A tyrosine on an exposed strand of the internalin-like protein from Treponema pedis sat at the centre of this site, offering its ring to a helix of a 76-residue minibinder and its backbone to one of the binder's strands. All structures and outcomes described here were computed from predicted complexes and their interfaces, not measured.

Target sequence: MQGCTALTYLYCGNNQLASLNVQGFTALMYLYCNNNQLNSLNVQGLTALREVGCRNNKITSLNVQDCTALEWLSCYNNKLNEEAFILLFTDLPSRSSYAIKGTCYLYREADPTEGNCTDFTLSPALQAAFNNAKAKNWKMYKFIDSVGAEI

Starting binder: PRDFLSNFSSSMEDEMEMLEKMSKEEIKEFLKENGFVVKEDEKGNIHAYKRFGPDRIVYLKAIFTKNGVIFLLQED

Structure prediction before any mutation:
Amino acid sequence: MQGCTALTYLYCGNNQLASLNVQGFTALMYLYCNNNQLNSLNVQGLTALREVGCRNNKITSLNVQDCTALEWLSCYNNKLNEEAFILLFTDLPSRSSYAIKGTCYLYREADPTEGNCTDFTLSPALQAAFNNAKAKNWKMYKFIDSVGAEI
Amino acid sequence: PRDFLSNFSSSMEDEMEMLEKMSKEEIKEFLKENGFVVKEDEKGNIHAYKRFGPDRIVYLKAIFTKNGVIFLLQED
């Protein structure tokens, strides 16, 4: 597509995608790829990226490294284990210079379809990464039924 | 309420989710009703644009696959 480097918004939800390559979309600000069958999502280095919605996939690896503008992430109902969350929490950009906190939706409580880790106290490393992400000015949420609850 | 696609935000995700559930012809009619200039190319994809101000044009491409529709947006 002519002008792929000018693309700022990509909505590809509910498309049964098994893979998605967004490398090269250097102006991308909003990515919504919810409700697919992705096993991984790599948005590394997309420095304009502000929002990522990737809920309801099969993601085991979510790479947000160098997404310095990221401020909103929804990744519940995936397959992110303890190690994957340690990396995610480590790679979230600091928003300490912003008045408005970042927002993450991480998992659905008591949902049998939820494949993500739902306990961030499982190890000292995971707990430290989680707390460090919050210290970088991020609000972390779970869902109880349809209601967001801060954790 | 705001004009359709007047700015890019998470509320725009809801607008695009609504469009995703429409047929191609419904999408074209909806875009025209909202002031977009709309063209369908020889592959059956939709190209649309709307001027929101003297220096702001929003471009939209809808790619239709066997599994659904993908929306690509940019502004000038």

That tyrosine was target Y11. The binder's fourth strand paired with target T8, Y9 and Y11 through F71 and L73, while its first helix lay across target Y9, Y11 and Y32. Each variant was made from, and compared with, the best design so far, called the template.

E13D/E20Y/F71Y greatly reduced predicted binding. The shorter D13 kept the salt bridge to target R55 and hydrogen-bonded to target Y76, but let go of Y9, Y32 and N34. Binder Y20 held target N14 but lost Y11, while Y71 made the same contacts as phenylalanine. The losses along the helix were the likelier cause.

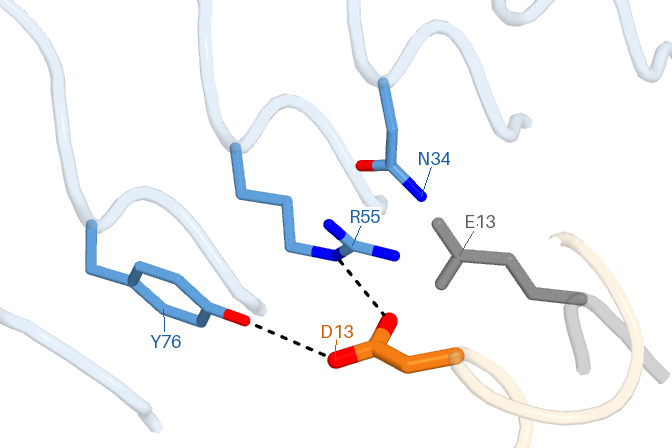
E13D near target N34, R55 and Y76, with the old binder laid onto the new pose, the old side chain gray, the new one orange and target residues blue. Only one of the repeated predictions is pictured each time, with dashes for its possible hydrogen bonds; the text follows the consensus of the predictions, so the two can differ.

Q74R/D76Q improved predicted binding and became the template. On the fourth strand, R74 rested against target A6 as glutamine had, and binder position 76 had no steady partner before or after. Binder L72 lost its contact with target L10. These contacts did not explain the gain.

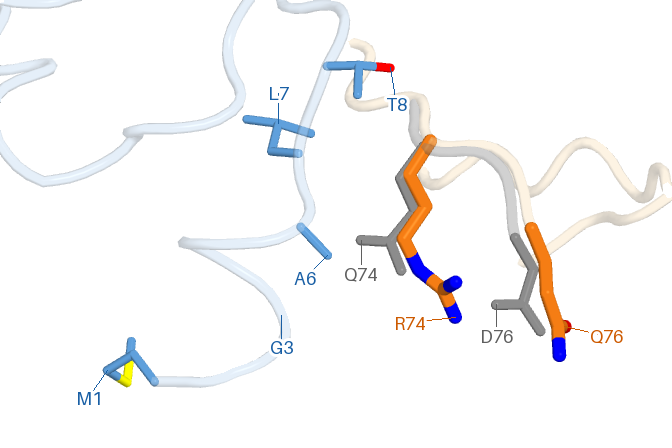
Q74R and D76Q with target M1, G3, A6, L7 and T8.

E20L made a much poorer predicted binder. From the first helix, glutamate had hydrogen-bonded to target Y11 and N14, whereas leucine only grazed them and G13. As the sole mutation, it suggested that this spot needed a polar side chain able to make those bonds.

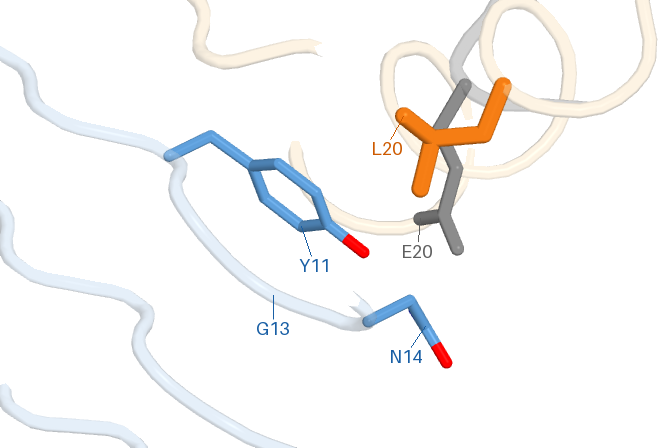
E20L beside target Y11, G13 and N14.

With E13I/M16D/L73I, predicted binding was sharply reduced. I13 made no lasting contact, although D16 took over its links to target N34 and R55. That came at the cost of methionine's packing against target Y9 and Y11, and binder F8 also left target Y30. I73 preserved the strand pairing, so the helix mutations probably mattered more.

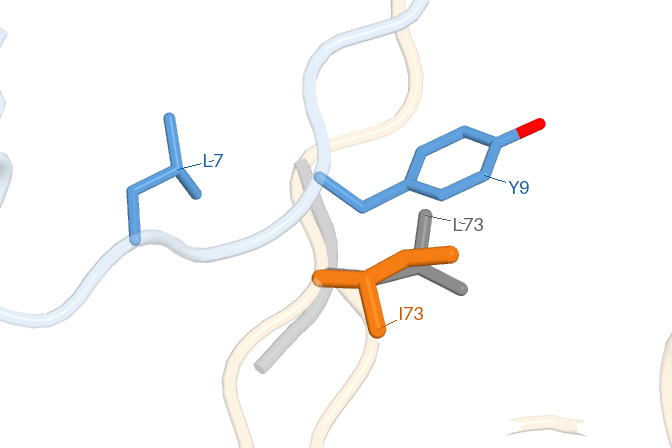
L73I beside target L7 and Y9.

M16R/E20K/L73Y was a far poorer predicted binder. It could not be placed reliably on the target, so its contacts were unknown. All three original residues had lain against target Y9 or Y11, and two long positive side chains plus a bulky ring may have fitted that surface badly.

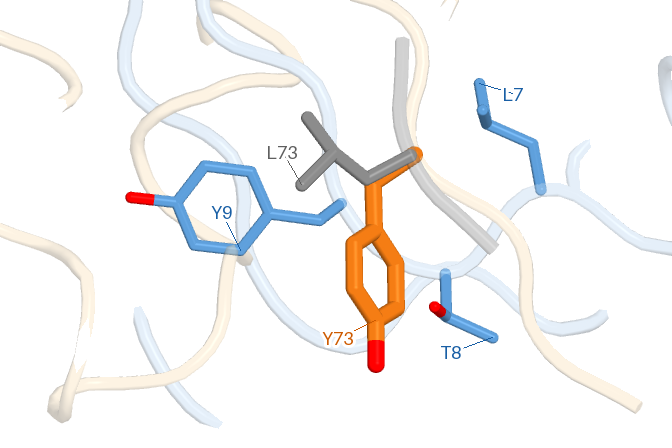
L73Y near target L7, T8 and Y9, with the variant laid onto the earlier design's pose.

F8R/F71L/L73Q also reduced predicted binding greatly, and no trustworthy arrangement of the complex emerged. In the template, F8 reached from a loop to target Y9 and Y30, F71 lay against target Y11, and L73 against Y9. Giving up so much aromatic and nonpolar surface may have loosened the hold on these tyrosines.

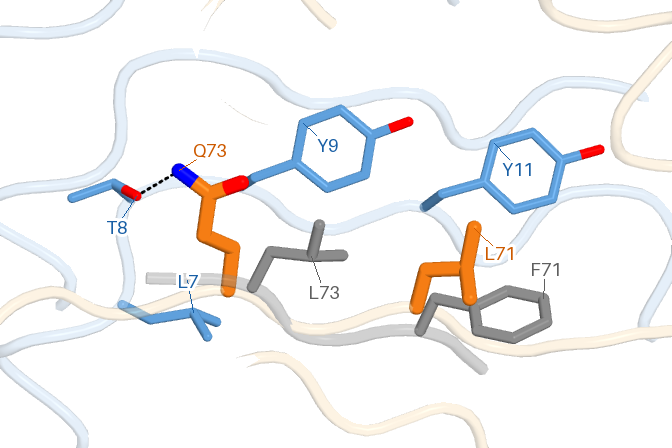
L73Q and F71L with target L7, T8, Y9 and Y11.

Predicted binding was much reduced by S9M/E20L. Binder M9 settled against target Y9 and Y11, but the binder shifted, with L5 and S6 meeting target Y9 and F8 losing its contacts. L20 touched target G13 and again lacked the hydrogen bonds to Y11 and N14. The new packing apparently could not make up for these losses.

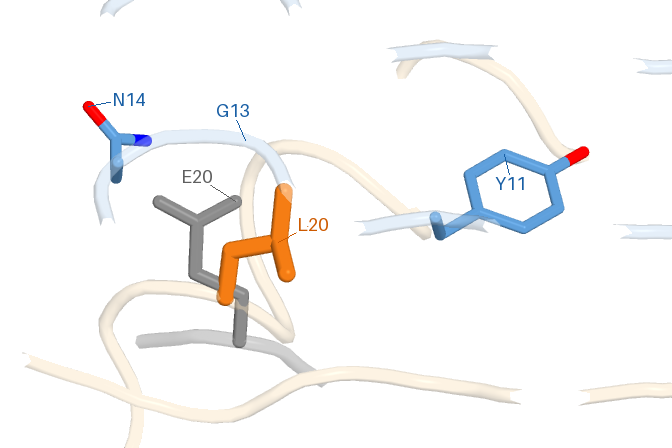
E20L with target Y11, G13 and N14.

E20R/L73K gave a much poorer predicted binder. K73 kept both the strand pairing and the contact with target Y9. R20 lay against target Y11 and N14 but hydrogen-bonded to neither, suggesting that polarity alone was not enough there, though the lysine may have shared the blame.

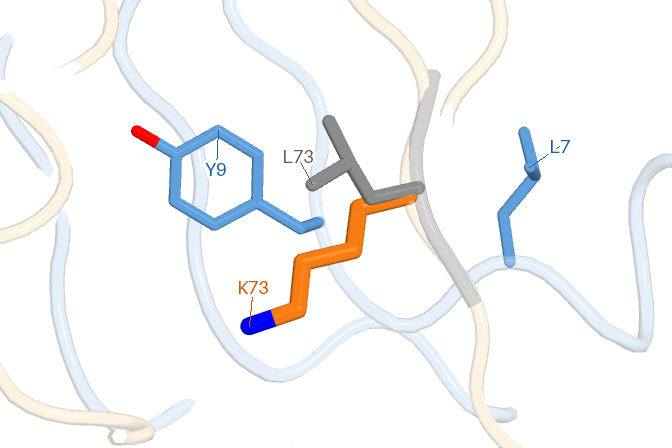
L73K next to target L7 and Y9.

S10R improved predicted binding and was carried forward. At the start of the first helix, serine had scarcely reached target Y32 and E51. Arginine stretched along target Y32, E51 and W72 and formed a salt bridge and a backbone hydrogen bond with E51. A long, positive side chain plausibly suited this acid flanked by aromatic rings.

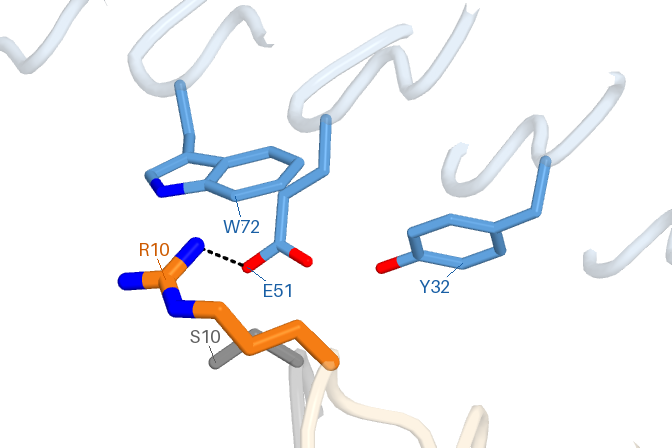
S10R with target Y32, E51 and W72.

E20P/L73D/R74L strongly reduced predicted binding. The model gave no dependable placement from which to read contacts. Proline tends to disrupt helices and lacks glutamate's polar tip, while aspartate put a charge where leucine had covered target Y9. Either could have contributed.

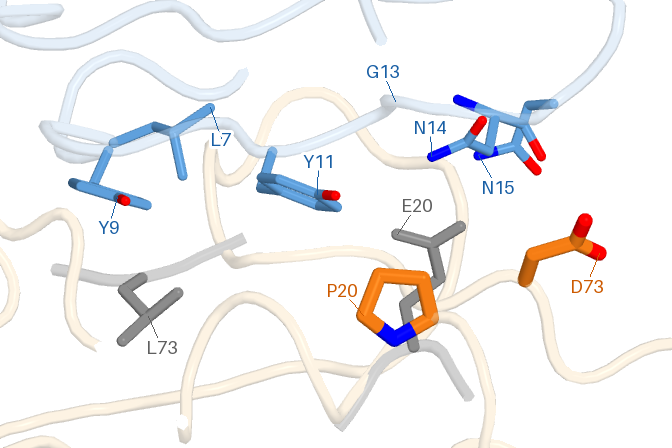
E20P and L73D near target Y9, Y11 and N14, with the variant laid onto the earlier design's pose.

S9G/E20Q/G53S was a better predicted binder and became the template. Q20 kept the hydrogen bonds to target Y11 and N14 and added one to the backbone of target G13, which fitted an amide's ability to donate as well as accept. Binder E17 gained a salt bridge to target R55. G9 only brushed the target and S53 had no stable contact, making Q20 the likeliest contributor, although no variant isolated it.

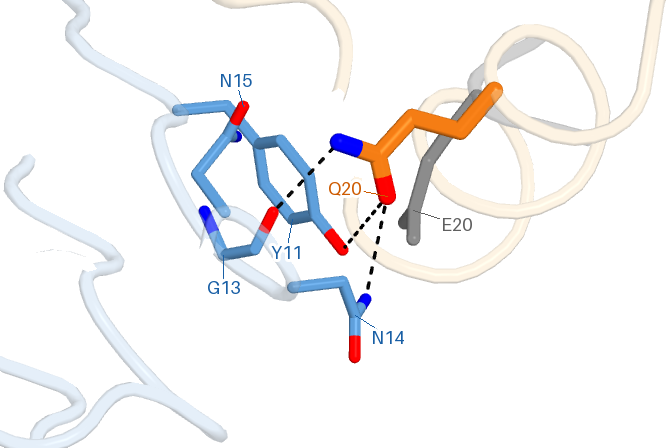
E20Q with target Y11, G13, N14 and N15.

R10E/Q20S left predicted binding greatly reduced. E10 hydrogen-bonded to target W72, but lost target Y32 and the salt bridge to E51, which now faced a like charge. S20 still touched target Y11 but seemed too short for glutamine's hydrogen bonds.

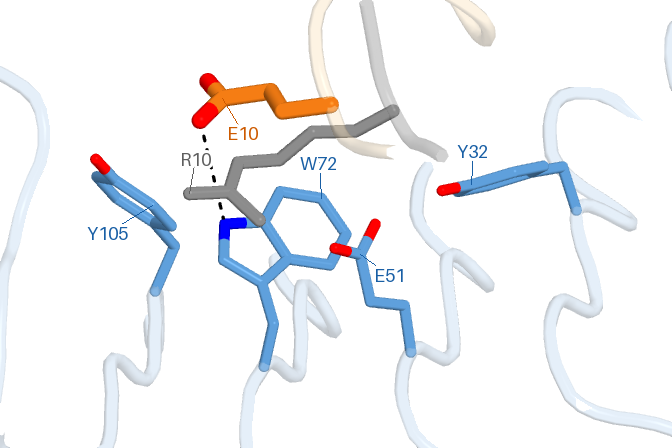
R10E among target Y32, E51, W72 and Y105.

M16E/E17P/E75L produced a far poorer predicted binder. E16 traded packing on target Y9 and Y11 for hydrogen bonds to Y11 and N35, and P17 lost the salt bridge to target R55. The binder shifted, perhaps because proline strained the helix, and its F8 and R10 left target Y30 and Y32, respectively. A new backbone hydrogen bond from L75 to target T8 did not compensate.

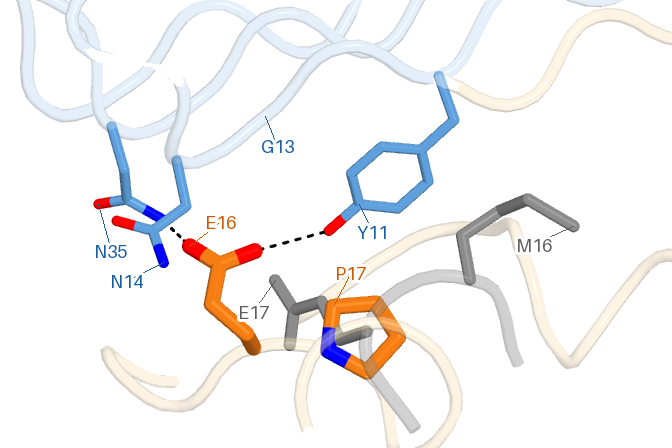
M16E and E17P near target Y11, G13, N14 and N35, with the old binder laid onto the new pose.

With V69I, predicted binding was essentially unchanged, and the template kept valine. Both residues bonded to target N15 through their backbone, so an extra side-chain carbon presumably had little to add.

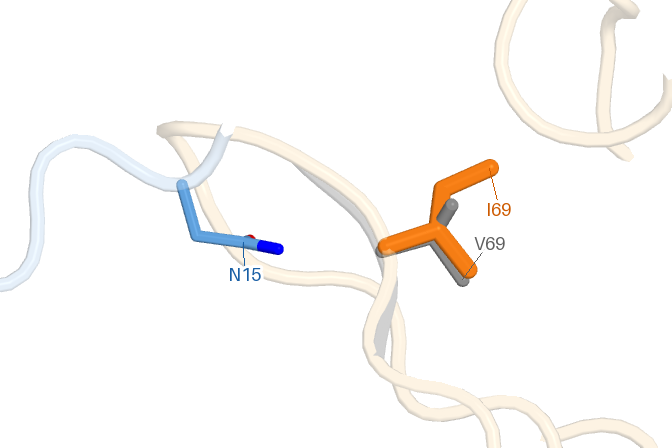
V69I beside target N15.

F8P/L72F/E75K reduced predicted binding. F72 extended beyond target L7 to M1, L10 and F25, but P8 lost target Y9, and binder E17 lost its salt bridge to target R55. K75, like the glutamate before it, hardly met target T8. Any benefit from the larger ring at 72 could not be separated from these losses.

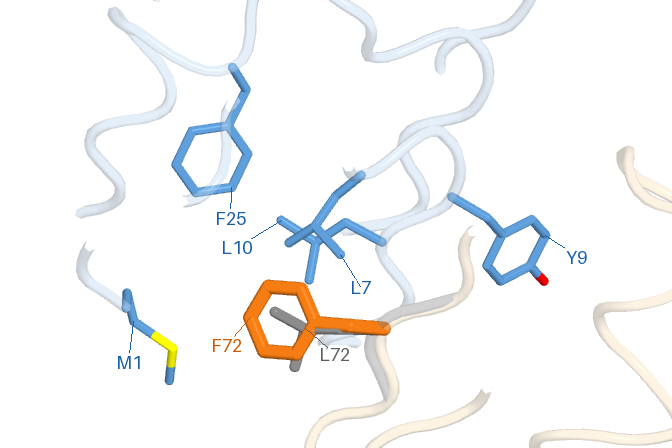
L72F among target M1, L7, Y9, L10 and F25.

R10K/V69S/L72K was a much poorer predicted binder. Despite its positive charge, K10 touched only target W72, without the salt bridge to E51 or contact with Y32. S69 kept the backbone bond to target N15, while K72 brought a charge against the nonpolar target residues L7 and L10. Either lysine may have been costly.

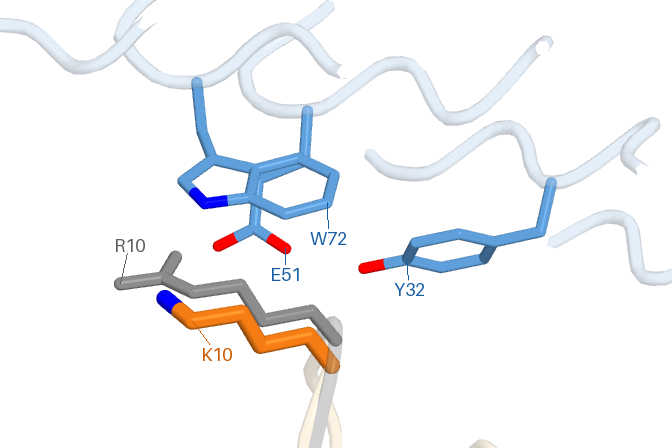
R10K with target Y32, E51 and W72.

The best design overall carried S9G/S10R/E20Q/G53S/Q74R/D76Q. It was a far better predicted binder than the starting design, with a confidently modelled interface.

Final binder: PRDFLSNFGRSMEDEMEMLQKMSKEEIKEFLKENGFVVKEDEKGNIHAYKRFSPDRIVYLKAIFTKNGVIFLLREQ

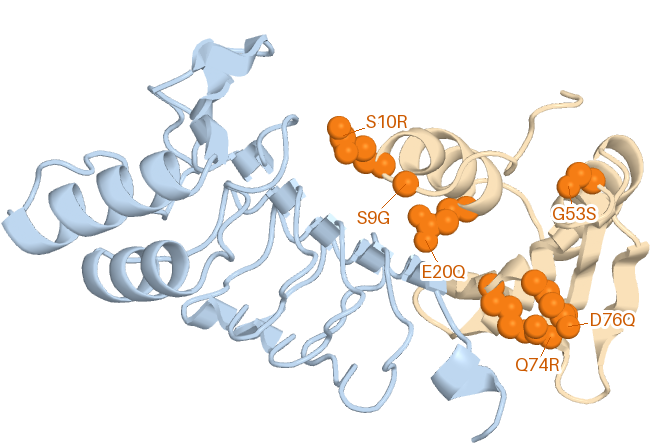
The whole final complex, with the target pale blue, the binder pale orange and side chains that differ from the start as orange spheres.

The predictions favored a binder that paired a strand with target T8, Y9 and Y11 and covered the exposed tyrosines with aromatic or nonpolar side chains, here F8, M12, M16, F71 and L73. Nonpolar I70 and L72 on the same binder strand met target C12 and L7. Along the helix, the favored residues were arginine at 10 for target Y32, E51 and W72, glutamates at 13 and 17 for target R55, and glutamine or glutamate at 20 to hydrogen-bond with both target Y11 and N14.

The clearest thing to avoid was leucine at binder position 20, and every other replacement that lost either bond there also came with reduced predicted binding. On weaker evidence from combined mutations, the predictions disfavored proline in the helix, lysine or glutamate at 10, replacement of F8 or E13, and charged side chains at 16, 72 or 73.